Scientist: The target is the DNA-binding protein HMf-1, or possibly one domain of it, and the design is a 65-residue minibinder.

Target sequence: MSVELPFAPVDTIIRRNAGGLRVSAEATAELAERIQRRGASIAARATEGADAEGRKTLMPADFGVEEVVDPDALELPIAPVDRIARLDIDDRYRVSMDARIALAQLLEADADDIAEGATRLARHAGRRTIKAEDVRMYLELVE

Starting binder: SEAERRAFRLLRQKLEEMARRQAAAAANGGGDDDDDDDVQEPVDVEESLRSLMRYVAVVLERKAQ

This is the structural model for those sequences.
Amino acid sequence: MSVELPFAPVDTIIRRNAGGLRVSAEATAELAERIQRRGASIAARATEGADAEGRKTLMPADFGVEEVVDPDALELPIAPVDRIARLDIDDRYRVSMDARIALAQLLEADADDIAEGATRLARHAGRRTIKAEDVRMYLELVE
Amino acid sequence: SEAERRAFRLLRQKLEEMARRQAAAAANGGGDDDDDDDVQEPVDVEESLRSLMRYVAVVLERKAQ
Repeated sequence: MSVELPFAPVDTIIRRNAGGLRVSAEATAELAERIQRRGASIAARATEGADAEGRKTLMPADFGVEEVVDPDALELPIAPVDRIARLDIDDRYRVSMDARIALAQLLEADADDIAEGATRLARHAGRRTIKAEDVRMYLELVE
Repeated sequence: SEAERRAFRLLRQKLEEMARRQAAAAANGGGDDDDDDDVQEPVDVEESLRSLMRYVAVVLERKAQ
């Protein structure tokens, strides 16, 4: 599977939640892959709401987002997030700029949450390094 | 809640597995192939379960809203 998110922004997100633990490259890669899958799923579900209103342009409200943040405040770059949003939806749909920002905002919040959970799992395993298995284990617990 | 109970059971199982793996590694005279810089501490299953579930339960409650 081709991962749309660059490594570095995702690595920054996981490290800001790591509390001084080391972060394996595999943990960062796993996080990137997992939030990509979640983003594609979120966008696919959002088309149902737009369809119910007779629209083909996705808006922040279709993601349950009322206000978008300044995109410069996000680590996740918008262009890759737009590509994620389009992975599993028909190309007749458009994704407004604010909807792209809204999805990035949701995915970054998700990434922070997953990173925090993975950090706690690594710490309780007696480790000083966050591994891909910590990301997978956390998601198994909360999904 | 049901989600919390399932998470509790899964987490307990995983923590007990980790503790068993640590005990087996110690019994084999440090047949640990882990990173030299990844210091391992003993897993306290009950304390870890309590601590992790406090966090996980909040997340699950938020998702249920």

Where is the site?

Colleague: Mainly on the target's helical stretches D113 to A125 and E133 to V142, and the loop between them. The binder's first and third helices rest on the helical part, while its short second helix and following loop meet the target's loop. All structures and outcomes here come from computation, not experiment.

Scientist: Consider K14F, in the binder's first helix. Does it raise, lower, or preserve predicted binding?

Colleague: It raises it. The lysine packs only on the target's M137, whereas phenylalanine also reaches L121 and A125. An aromatic ring probably suits this nonpolar patch better than a charged side chain. The binder's R6 and R21 also gain salt bridges to the target's E140 and E133. This mutant becomes the best design so far.

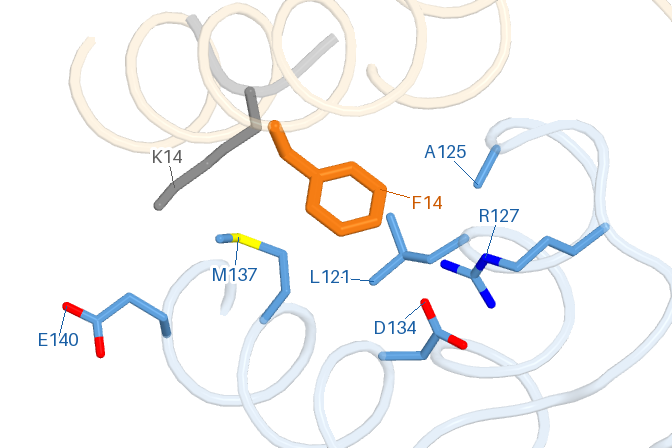
K14F near the target's L121, A125 and M137, with the old side chain gray, the new one orange and target residues blue. These views use one predicted model apiece and draw its polar contacts as dashes; the discussion ignores those that don't recur across predictions.

Scientist: Is predicted binding preserved, improved, or reduced following Y55R, in the third helix?

Colleague: Greatly reduced. The tyrosine lies against the target's E116 and R120, and with arginine no reliable binding arrangement emerges. Losing the flat ring may be the cause, perhaps compounded by placing a positive charge near R120. Y55 stays.

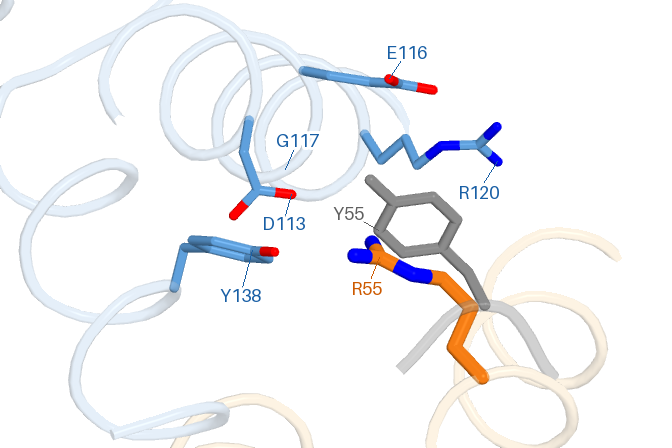
Y55R laid onto the earlier design's pose, near the target's E116, G117 and R120.

Scientist: Comment on whether A7F, in the first helix, favours or disfavours binding.

Colleague: It strongly disfavours it, by prediction. Either side chain only grazes the target's L141, while the binder's L10 and V59 lose their packing on the target's E140 and V142. The added bulk may disturb the neighbouring fit, so alanine stays.

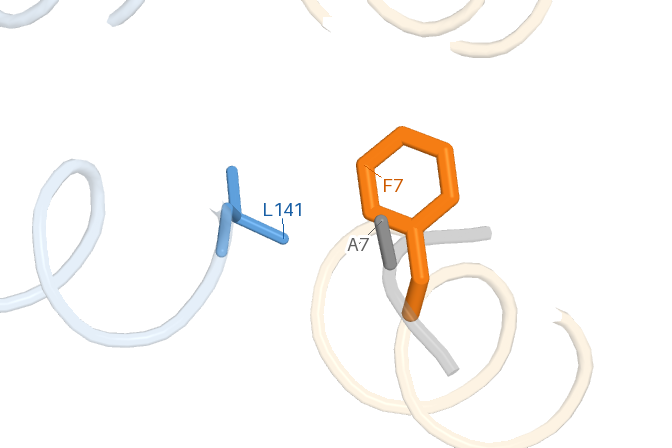
A7F beside the target's L141.

Scientist: Would K63Q, near the end of the third helix, help or hurt the modelled interaction?

Colleague: Neither, really. Glutamine keeps the hydrogen bond to the backbone of the target's V142. It gives up packing on V142 but removes a like charge near the target's R38, and these effects may cancel. K63 remains.

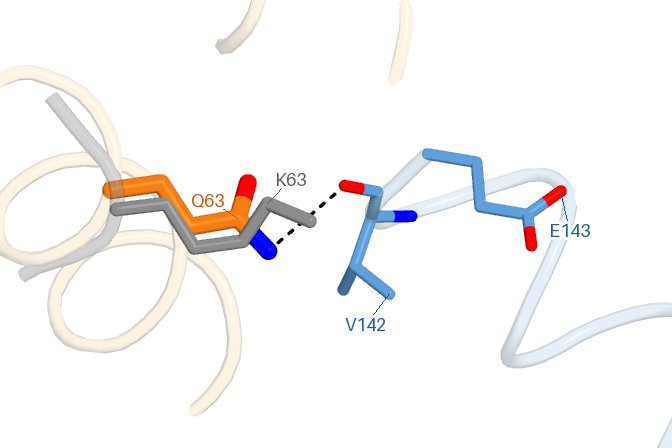
K63Q beside the target's V142 and E143.

Scientist: If F14A, M18Q, D38E and L52Y were adopted together, would they be worth keeping?

Colleague: No, predicted binding declines. A14 keeps only the target's M137, and E38, in the second helix, loses the aspartate's hydrogen bonds to the backbone of R128 and T129. Q18 swaps packing on A125 for hydrogen bonds to its backbone and R127. Y52 retains the leucine's packing on R120, L121 and H124, adding L141 and a bond to G117's backbone. The losses plausibly outweigh the gains, but no edit is isolated.

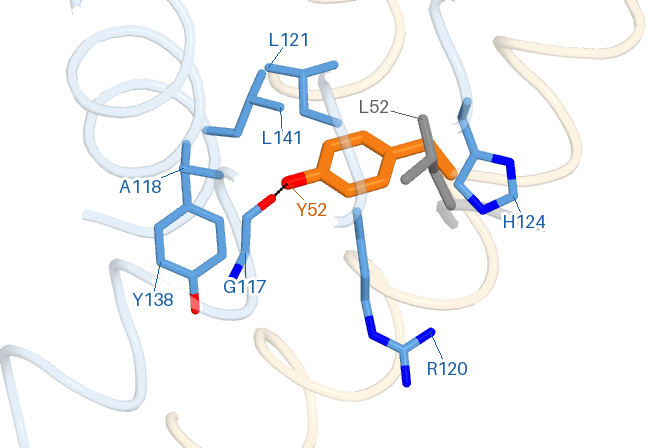
L52Y among the target's G117, R120, L121, H124 and L141.

Scientist: Consider V39I, in the binder's loop. Does it raise, lower, or preserve predicted binding?

Colleague: It preserves it. Valine brushes the target's G126 and R128, and isoleucine only G126, so the extra carbon seems to have little to pack against. Valine stays.

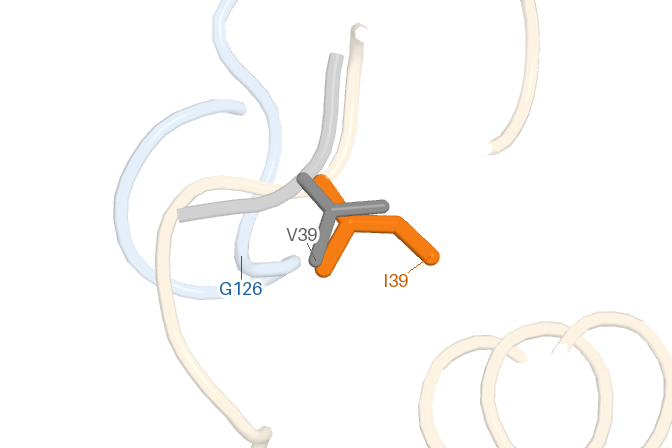
V39I beside the target's G126.

Scientist: Is predicted binding preserved, improved, or reduced following F8N, D33P, Q40E and V58A?

Colleague: Sharply reduced. Binder positions 8, 33 and 58 have no lasting target contact before or after. In the loop, E40 keeps the glutamine's backbone bond to the target's G126 and its packing on R128. Yet the binder shifts, and its R6 and L10 lose the target's E140. The edited residues' contacts don't explain this; a change in the binder's own fold might. None is kept.

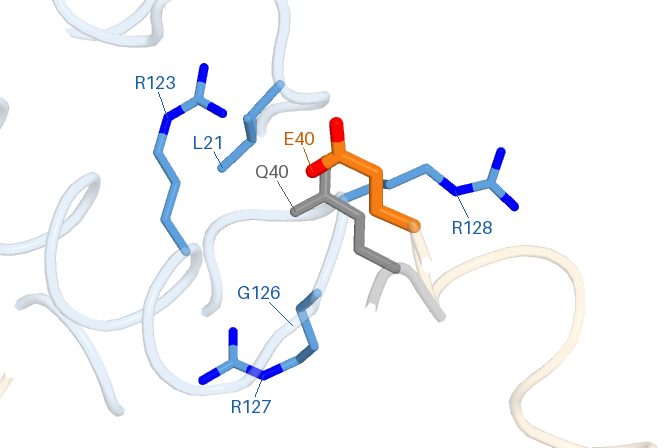
Q40E near the target's G126, R127 and R128.

Scientist: Comment on whether M18Q alone, in the first helix, favours or disfavours binding.

Colleague: It is predicted to do neither. Glutamine packs on the target's A125 as methionine does, and adds hydrogen bonds to R127 and E133. However, the binder's F14 loses A125 and its L15 loses H124, possibly offsetting that gain. Methionine stays for now.

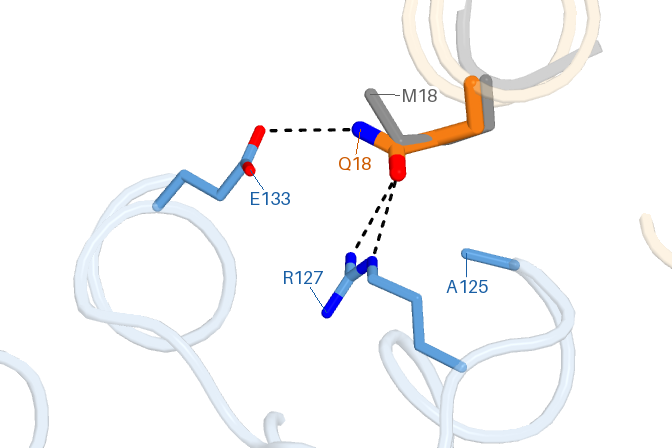
M18Q with the target's A125, R127 and E133.

Scientist: Would M18Q with D37P, E41H and S48H help or hurt the modelled interaction?

Colleague: Neither, really. Q18 makes those same bonds, but proline removes the second helix's salt bridge from D37 to the target's R22. In the loop, H41 loses the glutamate's faint touch on G126. In the third helix, H48 bonds to and packs on the target's H124, just as serine does. The best design so far still carries only K14F.

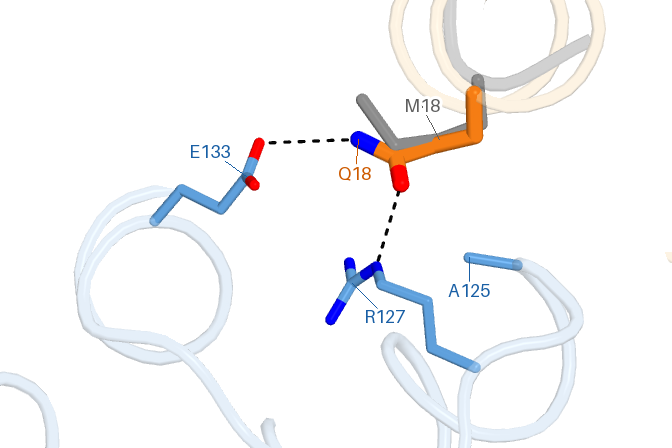
M18Q in the combined mutant, with the target's A125, R127 and E133.

Scientist: If V39H were adopted, would it be worth keeping?

Colleague: Not especially; predicted binding barely changes. Histidine skims the target's G126 and R127, where valine skims G126 and R128. Neither side chain appears to contribute much.

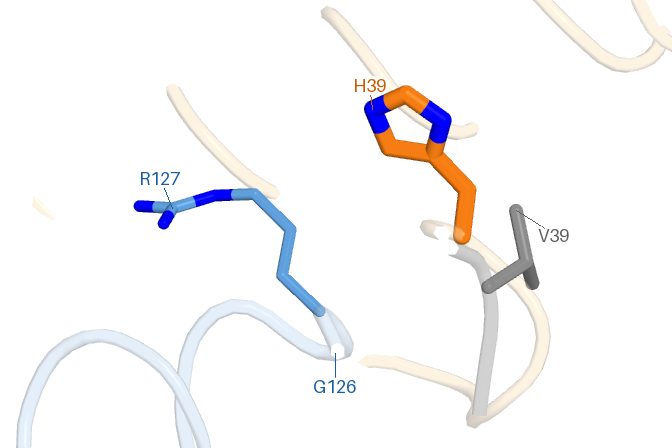
V39H near the target's G126 and R127.

Scientist: Consider M18Q, Q40D, E41H and S48E together. Do they raise, lower, or preserve predicted binding?

Colleague: They raise it. D40 keeps the glutamine's contacts and adds a salt bridge to the target's R128. H41 now packs on G126 and bonds to it backbone to backbone. Q18 again reaches R127 and E133, and E48 retains the serine's contacts with H124. Elsewhere, the binder's D38 and K63 gain salt bridges to the target's R22 and D113, and V39's backbone bonds to R128. A closer fit between the two loops is a plausible reason, though no single edit can take the credit. All four are carried into the best design so far.

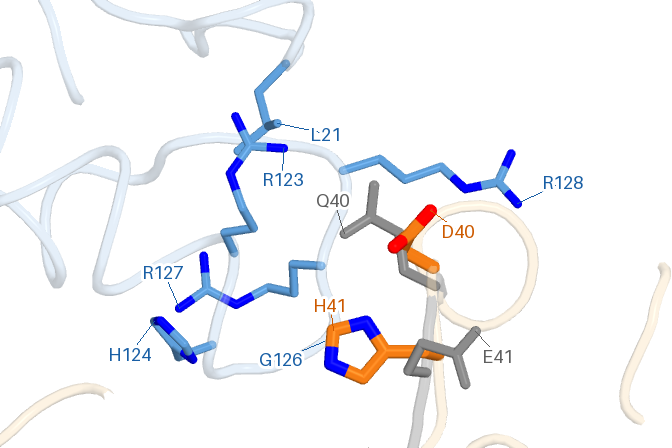
Q40D and E41H near the target's G126, R127 and R128.

Scientist: On that new background, is predicted binding preserved, improved, or reduced following V39I?

Colleague: Preserved. Both residues bond to the target's R128 through their backbone, which presumably makes the side chain secondary. The binder's D38 loses its salt bridge to the target's R22 without evident cost. Valine stays.

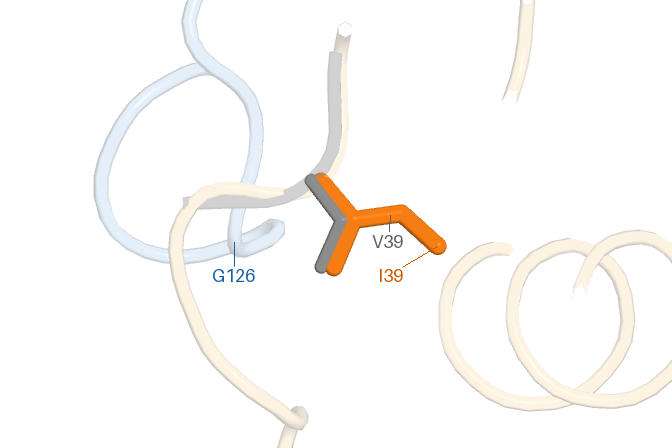
V39I on the updated design, beside the target's G126.

Scientist: Comment on whether S51E, in the third helix, favours or disfavours binding.

Colleague: It does neither in the predictions. The longer glutamate packs on the target's H124, which serine scarcely reaches. The binder's E48 and L52 already cover that histidine, so further contact may add little. Serine remains.

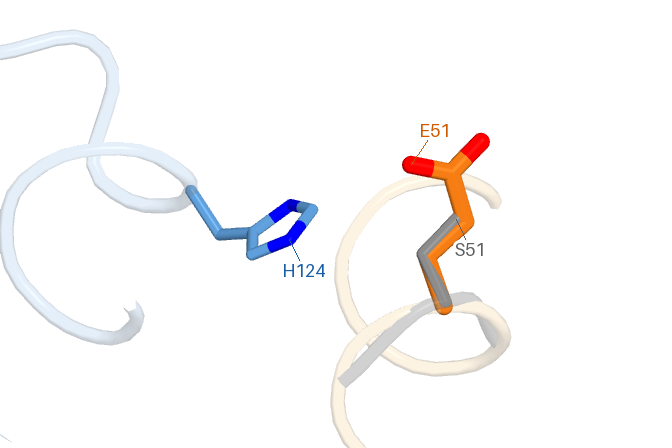
S51E beside the target's H124.

Scientist: Would D40Y, in the loop, help or hurt the modelled interaction?

Colleague: Hurt. Tyrosine packs on the target's R127 and hydrogen bonds to K131, but gives up the aspartate's salt bridge and packing with R128 and its backbone bond to G126. The binder's D38 also loses its backbone pairing with R128. The large ring apparently changes how the loops meet, so D40 stays.

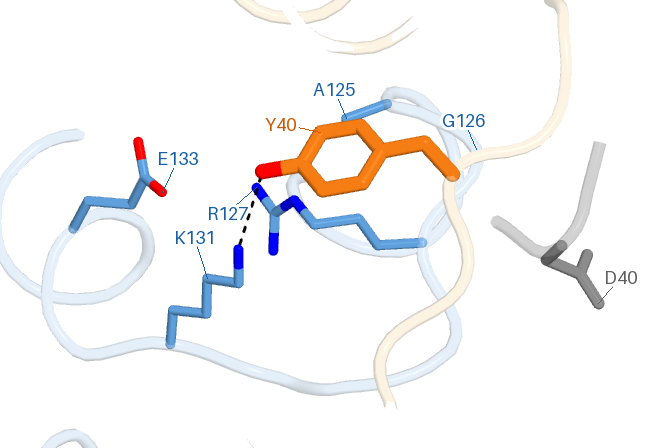
D40Y near the target's G126, R127 and K131, with the old binder laid onto the new pose.

Scientist: If L11M, L15Y, D38Q and H41Y were adopted, would they be worth keeping?

Colleague: No, predicted binding falls steeply. In the first helix, M11 keeps the leucine's packing on the target's L141, and Y15 packs on H124 and A125, which leucine only grazes. But Q38 loses the aspartate's whole network with R22, R127, R128 and T129, and Y41 loses G126. The binder's V39 and D40 lose their backbone bonds too. The loosened loop is the likeliest cause, although the edits can't be separated.

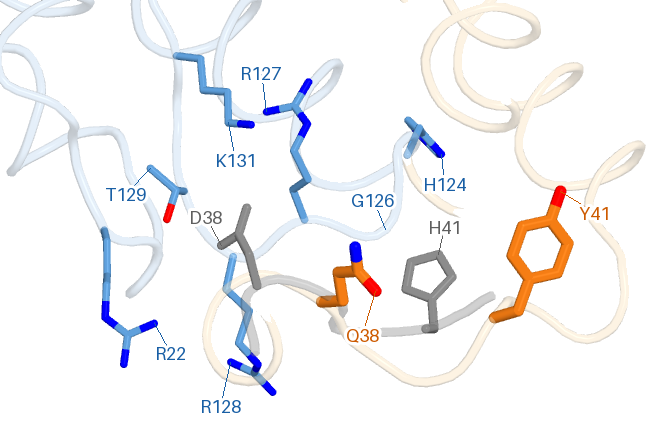
D38Q and H41Y near the target's R22, G126, R127, R128 and T129.

Scientist: Consider D35E, in the second helix. Does it raise, lower, or preserve predicted binding?

Colleague: It preserves it. Neither residue makes a persistent target contact, and the charge is unchanged, so little effect is expected. Aspartate stays.

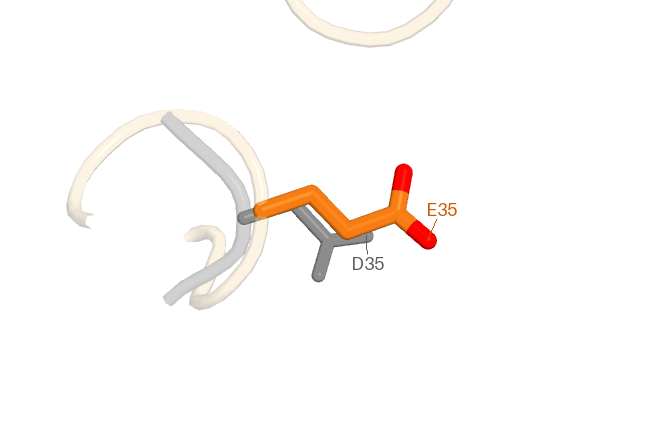
D35E, with no target residue close enough to be drawn.

Scientist: Is predicted binding preserved, improved, or reduced following L10A, F14L, D38Y and Y55L?

Colleague: Greatly reduced, with no dependable model of the complex. The edits replace the binder's L10 on the target's E140 and L141, F14 on the nonpolar patch, D38 on the loop, and Y55 on E116, G117 and R120. Weakening several anchors together is probably too much, but their individual shares are unknown.

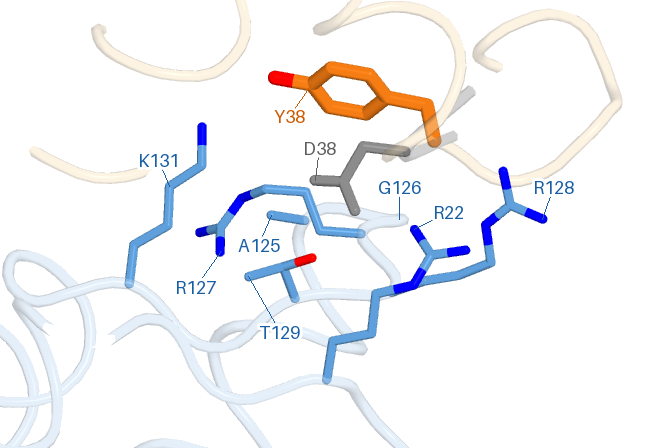
D38Y near the target's R22, R127, R128 and T129.

Scientist: Which design is best overall?

Colleague: The one carrying K14F, M18Q, Q40D, E41H and S48E. It is predicted to bind far better than the start, with a confidently modelled interface.

Final binder: SEAERRAFRLLRQFLEEQARRQAAAAANGGGDDDDDDDVDHPVDVEEELRSLMRYVAVVLERKAQ

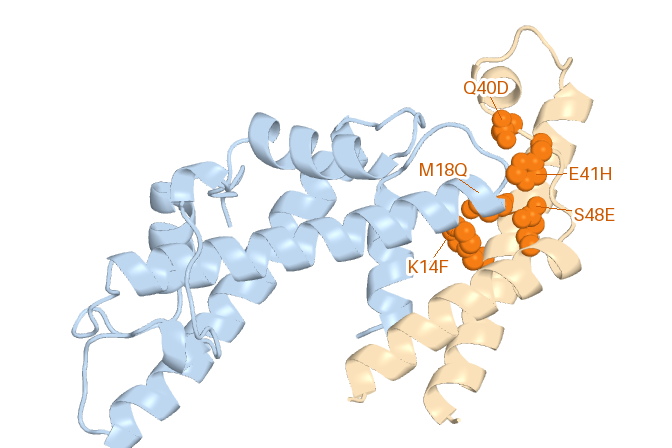
The final complex, with the target pale blue, the binder pale orange and side chains that differ from the start as orange spheres.

Scientist: What does this target want from a binder?

Colleague: The predictions favour an aromatic ring at binder position 14, over the target's L121, A125 and M137, and tyrosine at 55, against E116 and R120. Those have support from single edits. Leucines at 10, 11, 52 and 60 supply the surrounding packing, while R6, R21 and K63 pair with acidic target residues.

At the target's basic loop, they favour aspartates at binder positions 38 and 40, within a stretch that hydrogen bonds to G126, R128 and T129. Every mutant replacing D38 fares worse, though always alongside other edits. Positions 18, 35, 39, 51 and 63 tolerate the single substitutions tried.

They disfavour bulky rings at 7 and 40, and arginine at 55. Changing several residues outside the interface also calls for caution, and an added contact alone does not promise better predicted binding.